# A minibinder for a Bacteroidia pyrophosphokinase

Our target is 2-amino-4-hydroxy-6-hydroxymethyldihydropteridine pyrophosphokinase from Bacteroidia: MHQVFLGIGGNIGNKRLNAEKIYVLAEEELGVILEKSSVYETPPWGFQAEENFWNQVLYIETGLEPEELLFKIEKIEQQFGRKREPGKYSSREMDIDILYFDDLILNEEKLCIPHPRIARRLFVLVPLVEIAPGFIHPQFKLTNRQLLAQCDDNAQIKKIEL

We start from this 94-residue minibinder: RFDYKEWYEGFKYFKKKYGKLFLKLYKLGQKGDEKGFKKLLRKFEKKYKIKLSDKLISQLLELAKENKDPEDWMFILFSFYDAFNDDFIEKIFQ

Predicted complex (target, then binder):
């Protein structure tokens, strides 16, 4: 069994309904949800808050290997009617990213673990620090708290309730 | 979805263009030559207008001591700069 952190989120549709659906699908197809962070909301880009993004981190236990996990994730995303050819502002009902998979370091054209953008994004780091502040990034050898302290993202993050 | 293929192609370009420089940095790190390591790395940073904090550079130095494969360390170096500089890929493609 593997310990995995998933980032989930989107910016269109009914966020409560989408979140409830993803929890069901994740437990049906991916594994057991051990913990969920709070949900956080960010504006899409600074001064113009047309469609806010919501983000949450799930901590799961899975028997799936990384490639199989990614395949199942892609199938789940398809059920949310994702726009694959976005316009000027890409909108998604649901996006699921593999953030960490045990202490695995995987660097391949089809999948990189840990996710390359963990350290750049407050909407990833804030929920990660909420539920796993001491978890060590296996490549950088820094905790999520240390990564958050170094993060240069100026996005406004607001904890919300669904 | 994050474009893993495009990102990974950036690393291959980085290694092809700067691999000799990074091998030198790796060897300086393994010798514990902190002054030489920082001097060479800061020169590279100034040329491309990129930056890591002194704490992150110290971590890179320690990881060079721990890593027996210089190409694994070069990937870590690429990953650090990409993680902490939004326009890193664009700048190194100049």
């Amino acid at each position: 069994m593997h310990q995995v952190f998933l980032g989930i989120g989107g910016n269109i549709g009914n966020k409560r309904l989408n979140a409830e659906k993803i929890y069901v699908l994740a437990e049906e197809e991916l594994g057991v949800i051990l913990e969920k962070s709070s949900v956080y909301e960010t504006p899409p880009w600074g001064f113009q808050a047309e469609e806010n993004f919501w983000n949450q981190v799930l901590y799961i236990e899975t028997g799936l290997e990384p490639e199989e996990l990614l395949f199942k994730i892609e199938k789940i995303e398809q059920q949310f009617g994702r726009k694959r050819e976005p316009g000027k502002y890409s909108s998604r009902e649901m996006d699921i990213d593999i953030l960490y998979f045990d202490d695995l370091i995987l660097n391949e054209e089809k999948l990189c673990i840990p996710h390359p953008r963990i350290a750049r994004r407050l909407f990833v780091l804030v929920p990660l620090v909420e539920i796993a502040p001491g978890f060590i990034h296996p490549q950088f050898k820094l905790t999520n708290r240390q990564l958050l302290a170094q993060c240069d993202d100026n996005a406004q993050i607001k904890k919300i309730e669904l | 979805r994050f474009d893993y293929k495009e990102w990974y192609e950036g690393f291959k370009y980085f290694k092809k263009k700067y691999g000799k420089l990074f091998l030198k940095l790796y060897k300086l790190g393994q010798k514990g030559d902190e002054k030489g390591f920082k001097k060479l790395l800061r020169k590279f940073e100034k040329k491309y207008k990129i930056k890591l904090s002194d704490k992150l550079i110290s971590q890179l130095l320690e990881l060079a001591k721990e890593n027996k494969d210089p190409e694994d360390w070069m990937f870590i170096l690429f990953s650090f700069y990409d993680a902490f500089n939004d326009d890193f890929i664009e700048k190194i493609f100049q």

Let's walk across the site. The binder's N-terminus meets an acidic patch, and its first helix lies along target residues Asn107 to Pro116. Its third and fourth helices cover the target's Gln139, Phe140 and Gln150, while two aspartates face target arginines. Every structure and outcome here is computed rather than measured, with each predicted complex judged at its interface.

## Aspartate in place of Arg1, tryptophan in place of Asp86

We make both replacements in the starting design, our reference, and the predicted hold is far looser. Binder Arg1 forms salt bridges with target Glu74, Glu77 and Asp97, and binder Asp86 with target Arg120. The variant cannot be placed reliably; losing either charge match could be responsible.

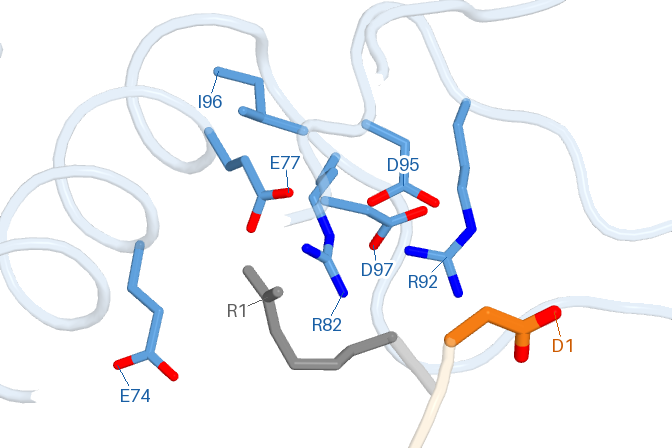
Aspartate (orange) in place of Arg1 (gray), overlaid on the earlier pose, with target residues including Glu74, Glu77 and Asp97 in blue. Only one of the repeated predictions is pictured each time, with dashes for its possible hydrogen bonds; the text follows the consensus of the predictions, so the two can differ.

## Isoleucine in place of Gln59, tyrosine in place of Asp82

With these replacements, predicted binding remains comparable. Position 59 trades a hydrogen bond to target Phe140's backbone for contact with Leu142. Position 82 trades salt bridges with target Arg117 and Arg120 for packing against Pro116 and Arg120, still hydrogen bonding to the latter. The reference stays.

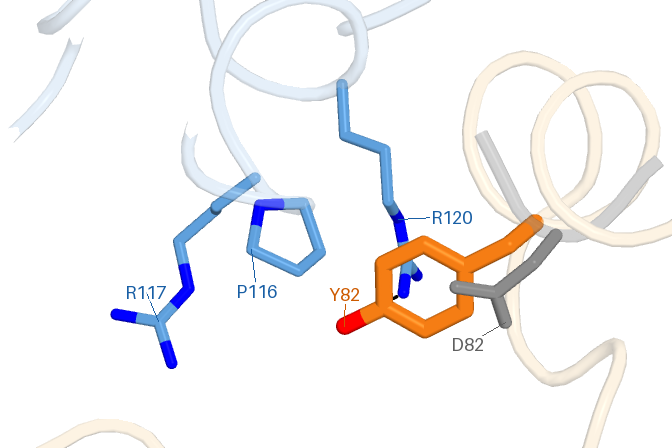
Tyrosine in place of Asp82, with target Pro116, Arg117 and Arg120.

## Lysine in place of Phe75

The prediction puts this lysine far below the reference. Phe75 rests against target Asn107 and Gln139, and the variant has no dependable pose. A flexible, charged chain is probably a poor substitute for the ring's flat surface.

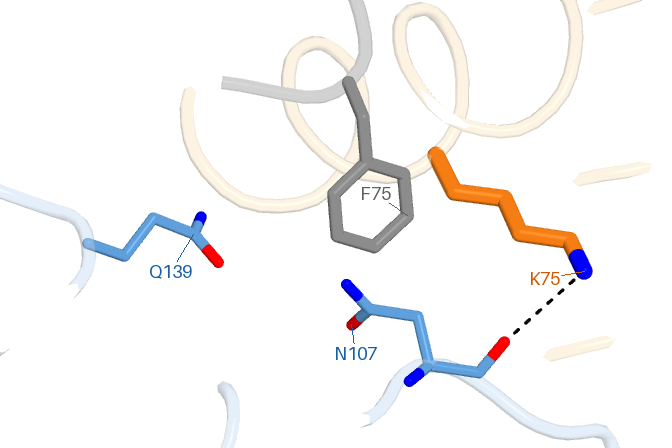
Lysine in place of Phe75, with target Asn107 and Gln139.

## Isoleucine in place of Ala83, lysine in place of Asn85

This design is predicted to perform far worse than the reference. Ala83 sits against target Phe140, and Asn85 just brushes target Arg120. Isoleucine might crowd the ring, or lysine repel the arginine, but we have no trustworthy pose to consult.

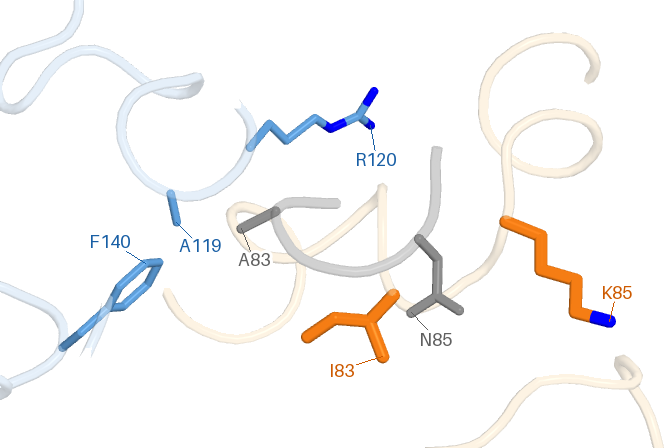
Isoleucine in place of Ala83 and lysine in place of Asn85, overlaid on the earlier pose, with target Ala119, Arg120 and Phe140.

## Isoleucine in place of Gln59

Looking at this isoleucine alone, the computed verdict is neutral. It packs against target Lys141 and Leu142, but the hydrogen bond to Phe140 goes, and binder Ser53 and Phe84 lose contacts with target Gln150. Gains and losses seem to cancel.

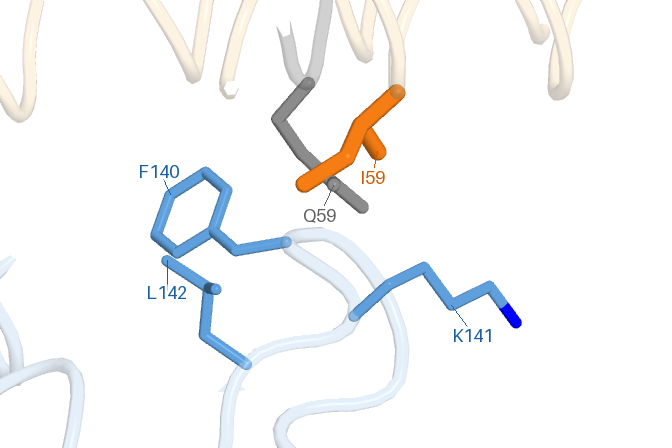
Isoleucine in place of Gln59, with target Phe140, Lys141 and Leu142.

## Asparagine in place of Lys55

Now the change is asparagine at 55, and the predicted hold is tighter. Lysine only grazes target Gln146 and Gln150, and asparagine only Gln150. The gains appear elsewhere: binder Gln59 adds a hydrogen bond to target Lys141's backbone and contact with Leu142, while binder Leu63 reaches target Phe140. Perhaps the third helix seats better. This becomes the reference.

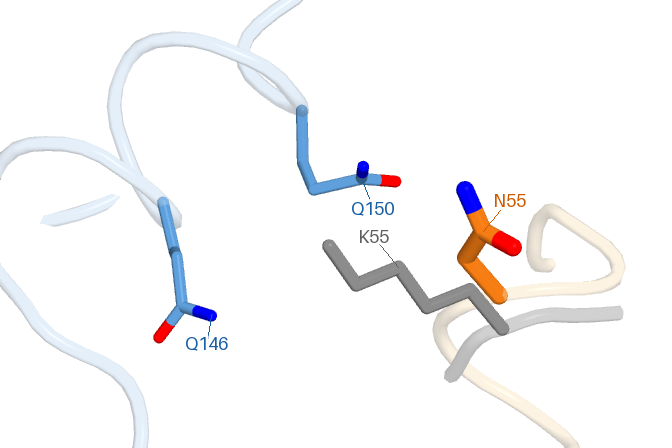
Asparagine in place of Lys55, with target Gln146 and Gln150.

## Tyrosine in place of Asp82, glutamate in place of Asp86

After these replacements, predicted binding improves. Tyr82 again exchanges salt bridges for packing against target Pro116 and Arg120. The longer Glu86 preserves the reference's salt bridges to target Arg120 and Arg121, and binder Tyr4 gains contact with target His115. Neither replacement is tested alone, so we credit the pair and carry both forward.

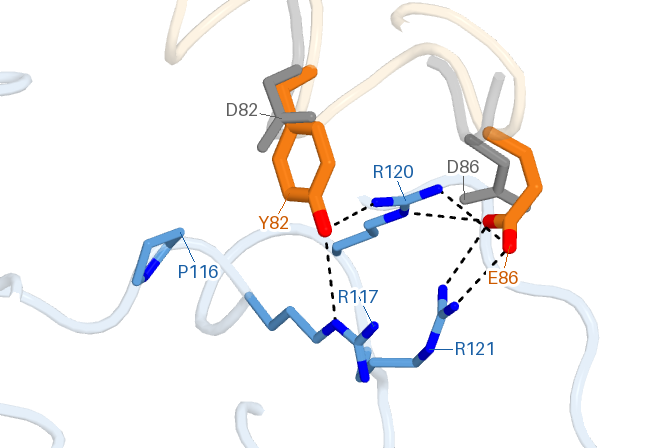
Tyrosine in place of Asp82 and glutamate in place of Asp86, with target Pro116, Arg117, Arg120 and Arg121.

## Histidine in place of Tyr4

The calculation places this histidine far below the reference. Tyr4 lies across target Lys110, Leu111, Cys112 and His115. Histidine keeps the first three and hydrogen bonds to Cys112's backbone, but loses His115. The new bond apparently cannot make up for a smaller, more polar ring.

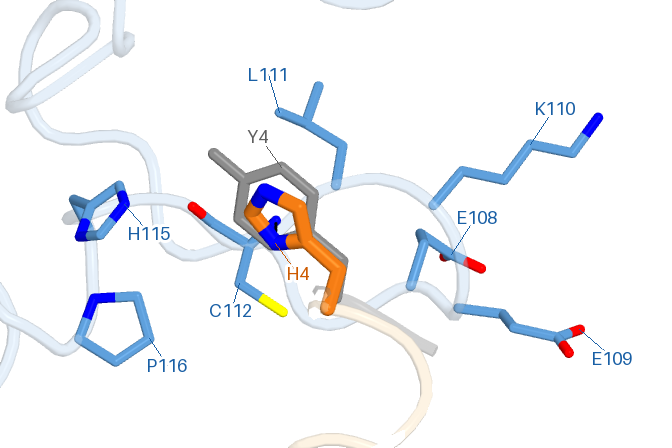
Histidine in place of Tyr4, with target Lys110, Leu111, Cys112 and His115.

## Threonine in place of Tyr4, asparagine in place of Asp87

This variant is expected to perform far worse than the reference, and its placement is uncertain. Threonine is probably too short to cover tyrosine's patch. Asp87 hardly meets target Arg120, though removing its charge could also matter.

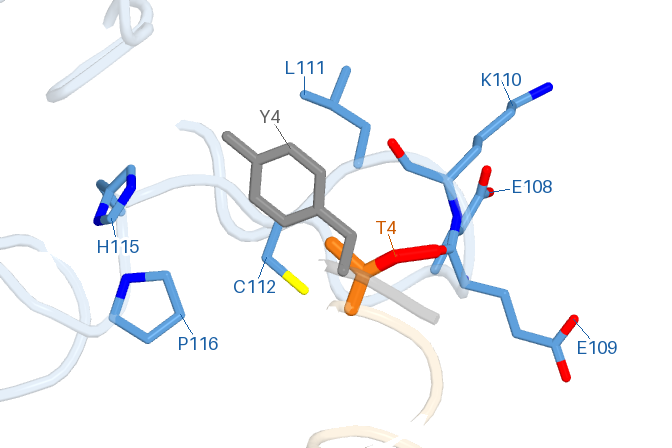
Threonine in place of Tyr4, with target Lys110, Leu111, Cys112 and His115.

## Phenylalanine in place of Trp7, tyrosine in place of Phe75

For this pair, the predicted verdict is favorable. Phe7 keeps tryptophan's contacts with target Cys112 and Pro116. Tyr75 keeps target Asn107 and Gln139 and extends to Ile105. Binder Tyr82 and Asn85 also gain backbone hydrogen bonds to target Arg120. Either ring may fit better, and both enter the reference.

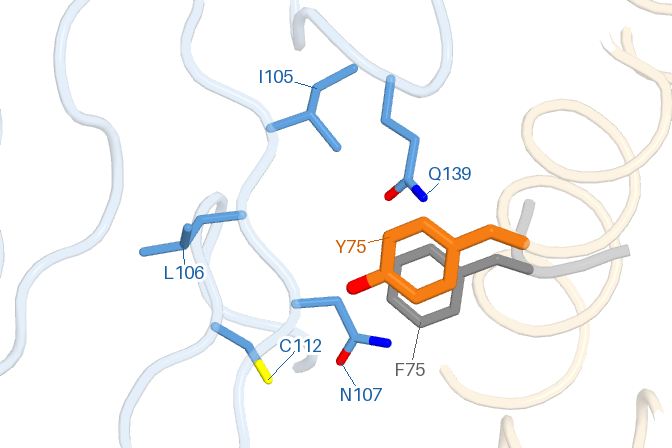
Tyrosine in place of Phe75, with target Ile105, Asn107 and Gln139.

## Arginine in place of Leu56, threonine in place of Ile76

We make these two replacements, and the modelled hold is looser. Where leucine leans on target Gln150, arginine hydrogen bonds to its backbone and pairs with Asp152. Thr76 keeps target Gln139 and adds Phe140. But binder Ser53 and Gln59 lose their hydrogen bonds to the target, which may outweigh those gains.

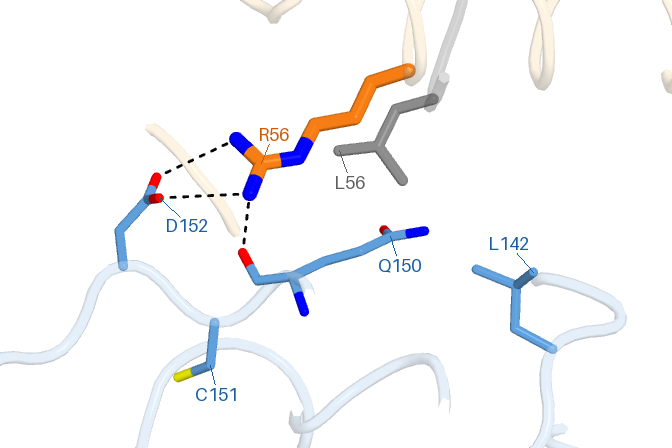
Arginine in place of Leu56, with target Gln150 and Asp152.

## Methionine in place of Tyr4, aspartate in place of Glu6

With these replacements, predicted binding deteriorates sharply. Methionine gains target Pro116 but loses Leu111, and the backbone hydrogen bond between binder Lys5 and target Glu109 disappears. Neither residue at 6 makes lasting target contact, so we suspect position 4, without proof.

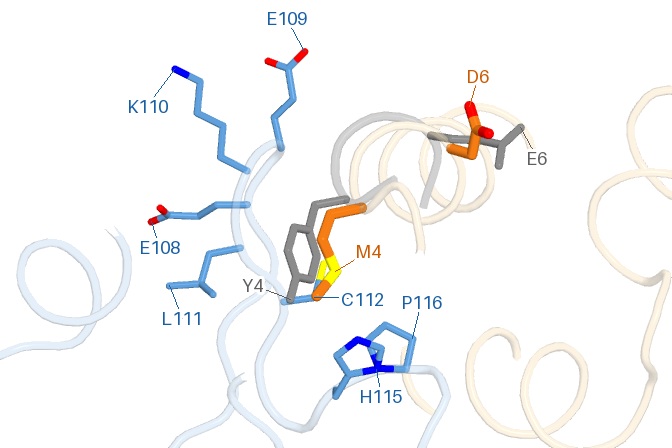
Methionine in place of Tyr4 and aspartate in place of Glu6, with target Glu109, Leu111 and Pro116.

## Arginine in place of Glu9, tyrosine in place of Phe11

The prediction places this design level with the reference. Arginine turns a like-charge encounter with target Glu109 into a salt bridge, while either ring at 11 only skims target Asn107. The contacts don't explain why matching the charges brings no gain. We keep the reference.

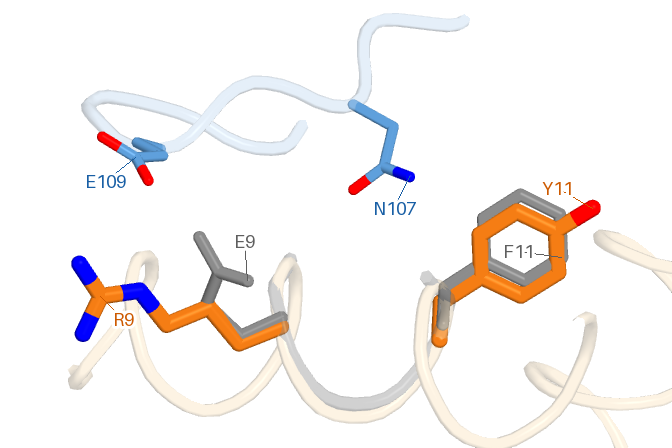
Arginine in place of Glu9 and tyrosine in place of Phe11, with target Asn107 and Glu109.

## Leucine in place of Gln59, asparagine in place of Phe84

As modelled, this design performs far worse than the reference. Leucine retains target Leu142 but cannot supply glutamine's hydrogen bonds to Phe140 and Lys141. Asparagine gives up phenylalanine's packing against target Ala119 and Gln150. Binder Phe2, Ser53 and Leu63 lose contacts too, and either replacement could be the cause.

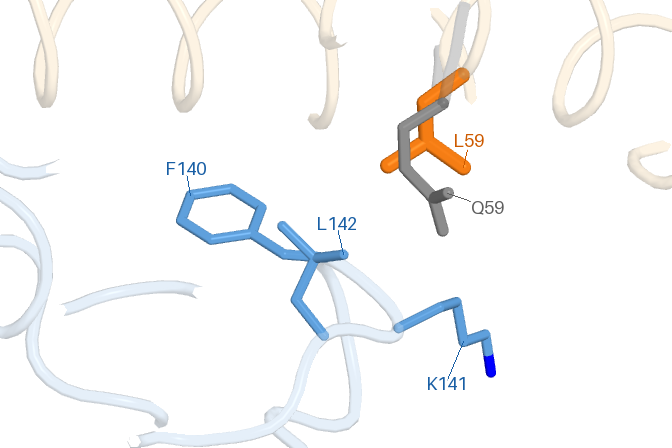
Leucine in place of Gln59, with target Phe140, Lys141 and Leu142.

## Arginine in place of Tyr8, tryptophan in place of Gln59

For these replacements, the computed verdict is strongly unfavorable. In the reference, Tyr8 covers target Asn107, Glu108 and Glu109, and Gln59 bonds to the target's Phe140 loop. No convincing pose emerges, so lost aromatic packing at 8 and excess bulk at 59 remain guesses.

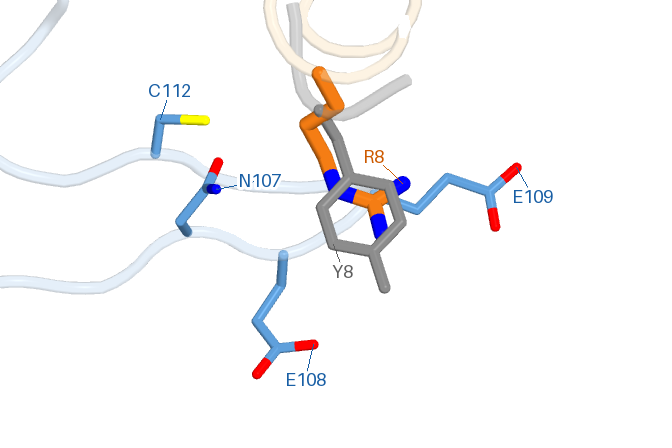
Arginine in place of Tyr8, with target Asn107, Glu108 and Glu109.

## What this target wants

The best design combines Phe7, Asn55, Tyr75, Tyr82 and Glu86. Its interface is confidently modelled, and its predicted binding is far better than the start's.

Here is its sequence: RFDYKEFYEGFKYFKKKYGKLFLKLYKLGQKGDEKGFKKLLRKFEKKYKIKLSDNLISQLLELAKENKDPEDWMYILFSFYYAFNEDFIEKIFQ

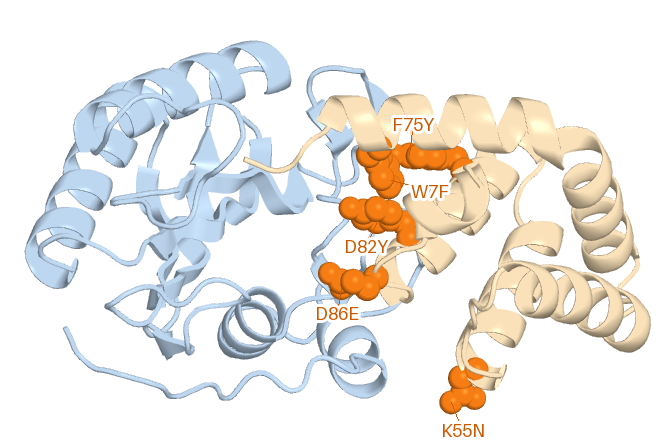
The whole final complex, with the target pale blue, the binder pale orange and side chains that differ from the start as orange spheres.

The predictions favor aromatic rings along the target's Ile105 to Arg117 stretch, supplied by binder Phe2, Tyr4, Phe7, Tyr8 and Tyr75. Around target Phe140 and Ala119, they favor a hydrophobic face built from binder Leu63, Phe80, a small Ala83 and Phe84. Beside it, binder Ser53 and Gln59 provide hydrogen bonds, although isoleucine at 59 is tolerated in the starting design, and asparagine is preferred to lysine at 55. Facing the target's arginines, the favored combination is Tyr82 with an acidic Glu86, while binder Arg1 answers target Glu77.

The predictions argue against histidine at 4 and lysine at 75. More tentatively, because those replacements come in pairs, they argue against removing the rings at 4, 8 or 84, enlarging Ala83, or breaking the charge matches at 1 and 86. Above all, they favor preserving the existing fit: a new salt bridge or hydrogen bond does not guarantee better predicted binding.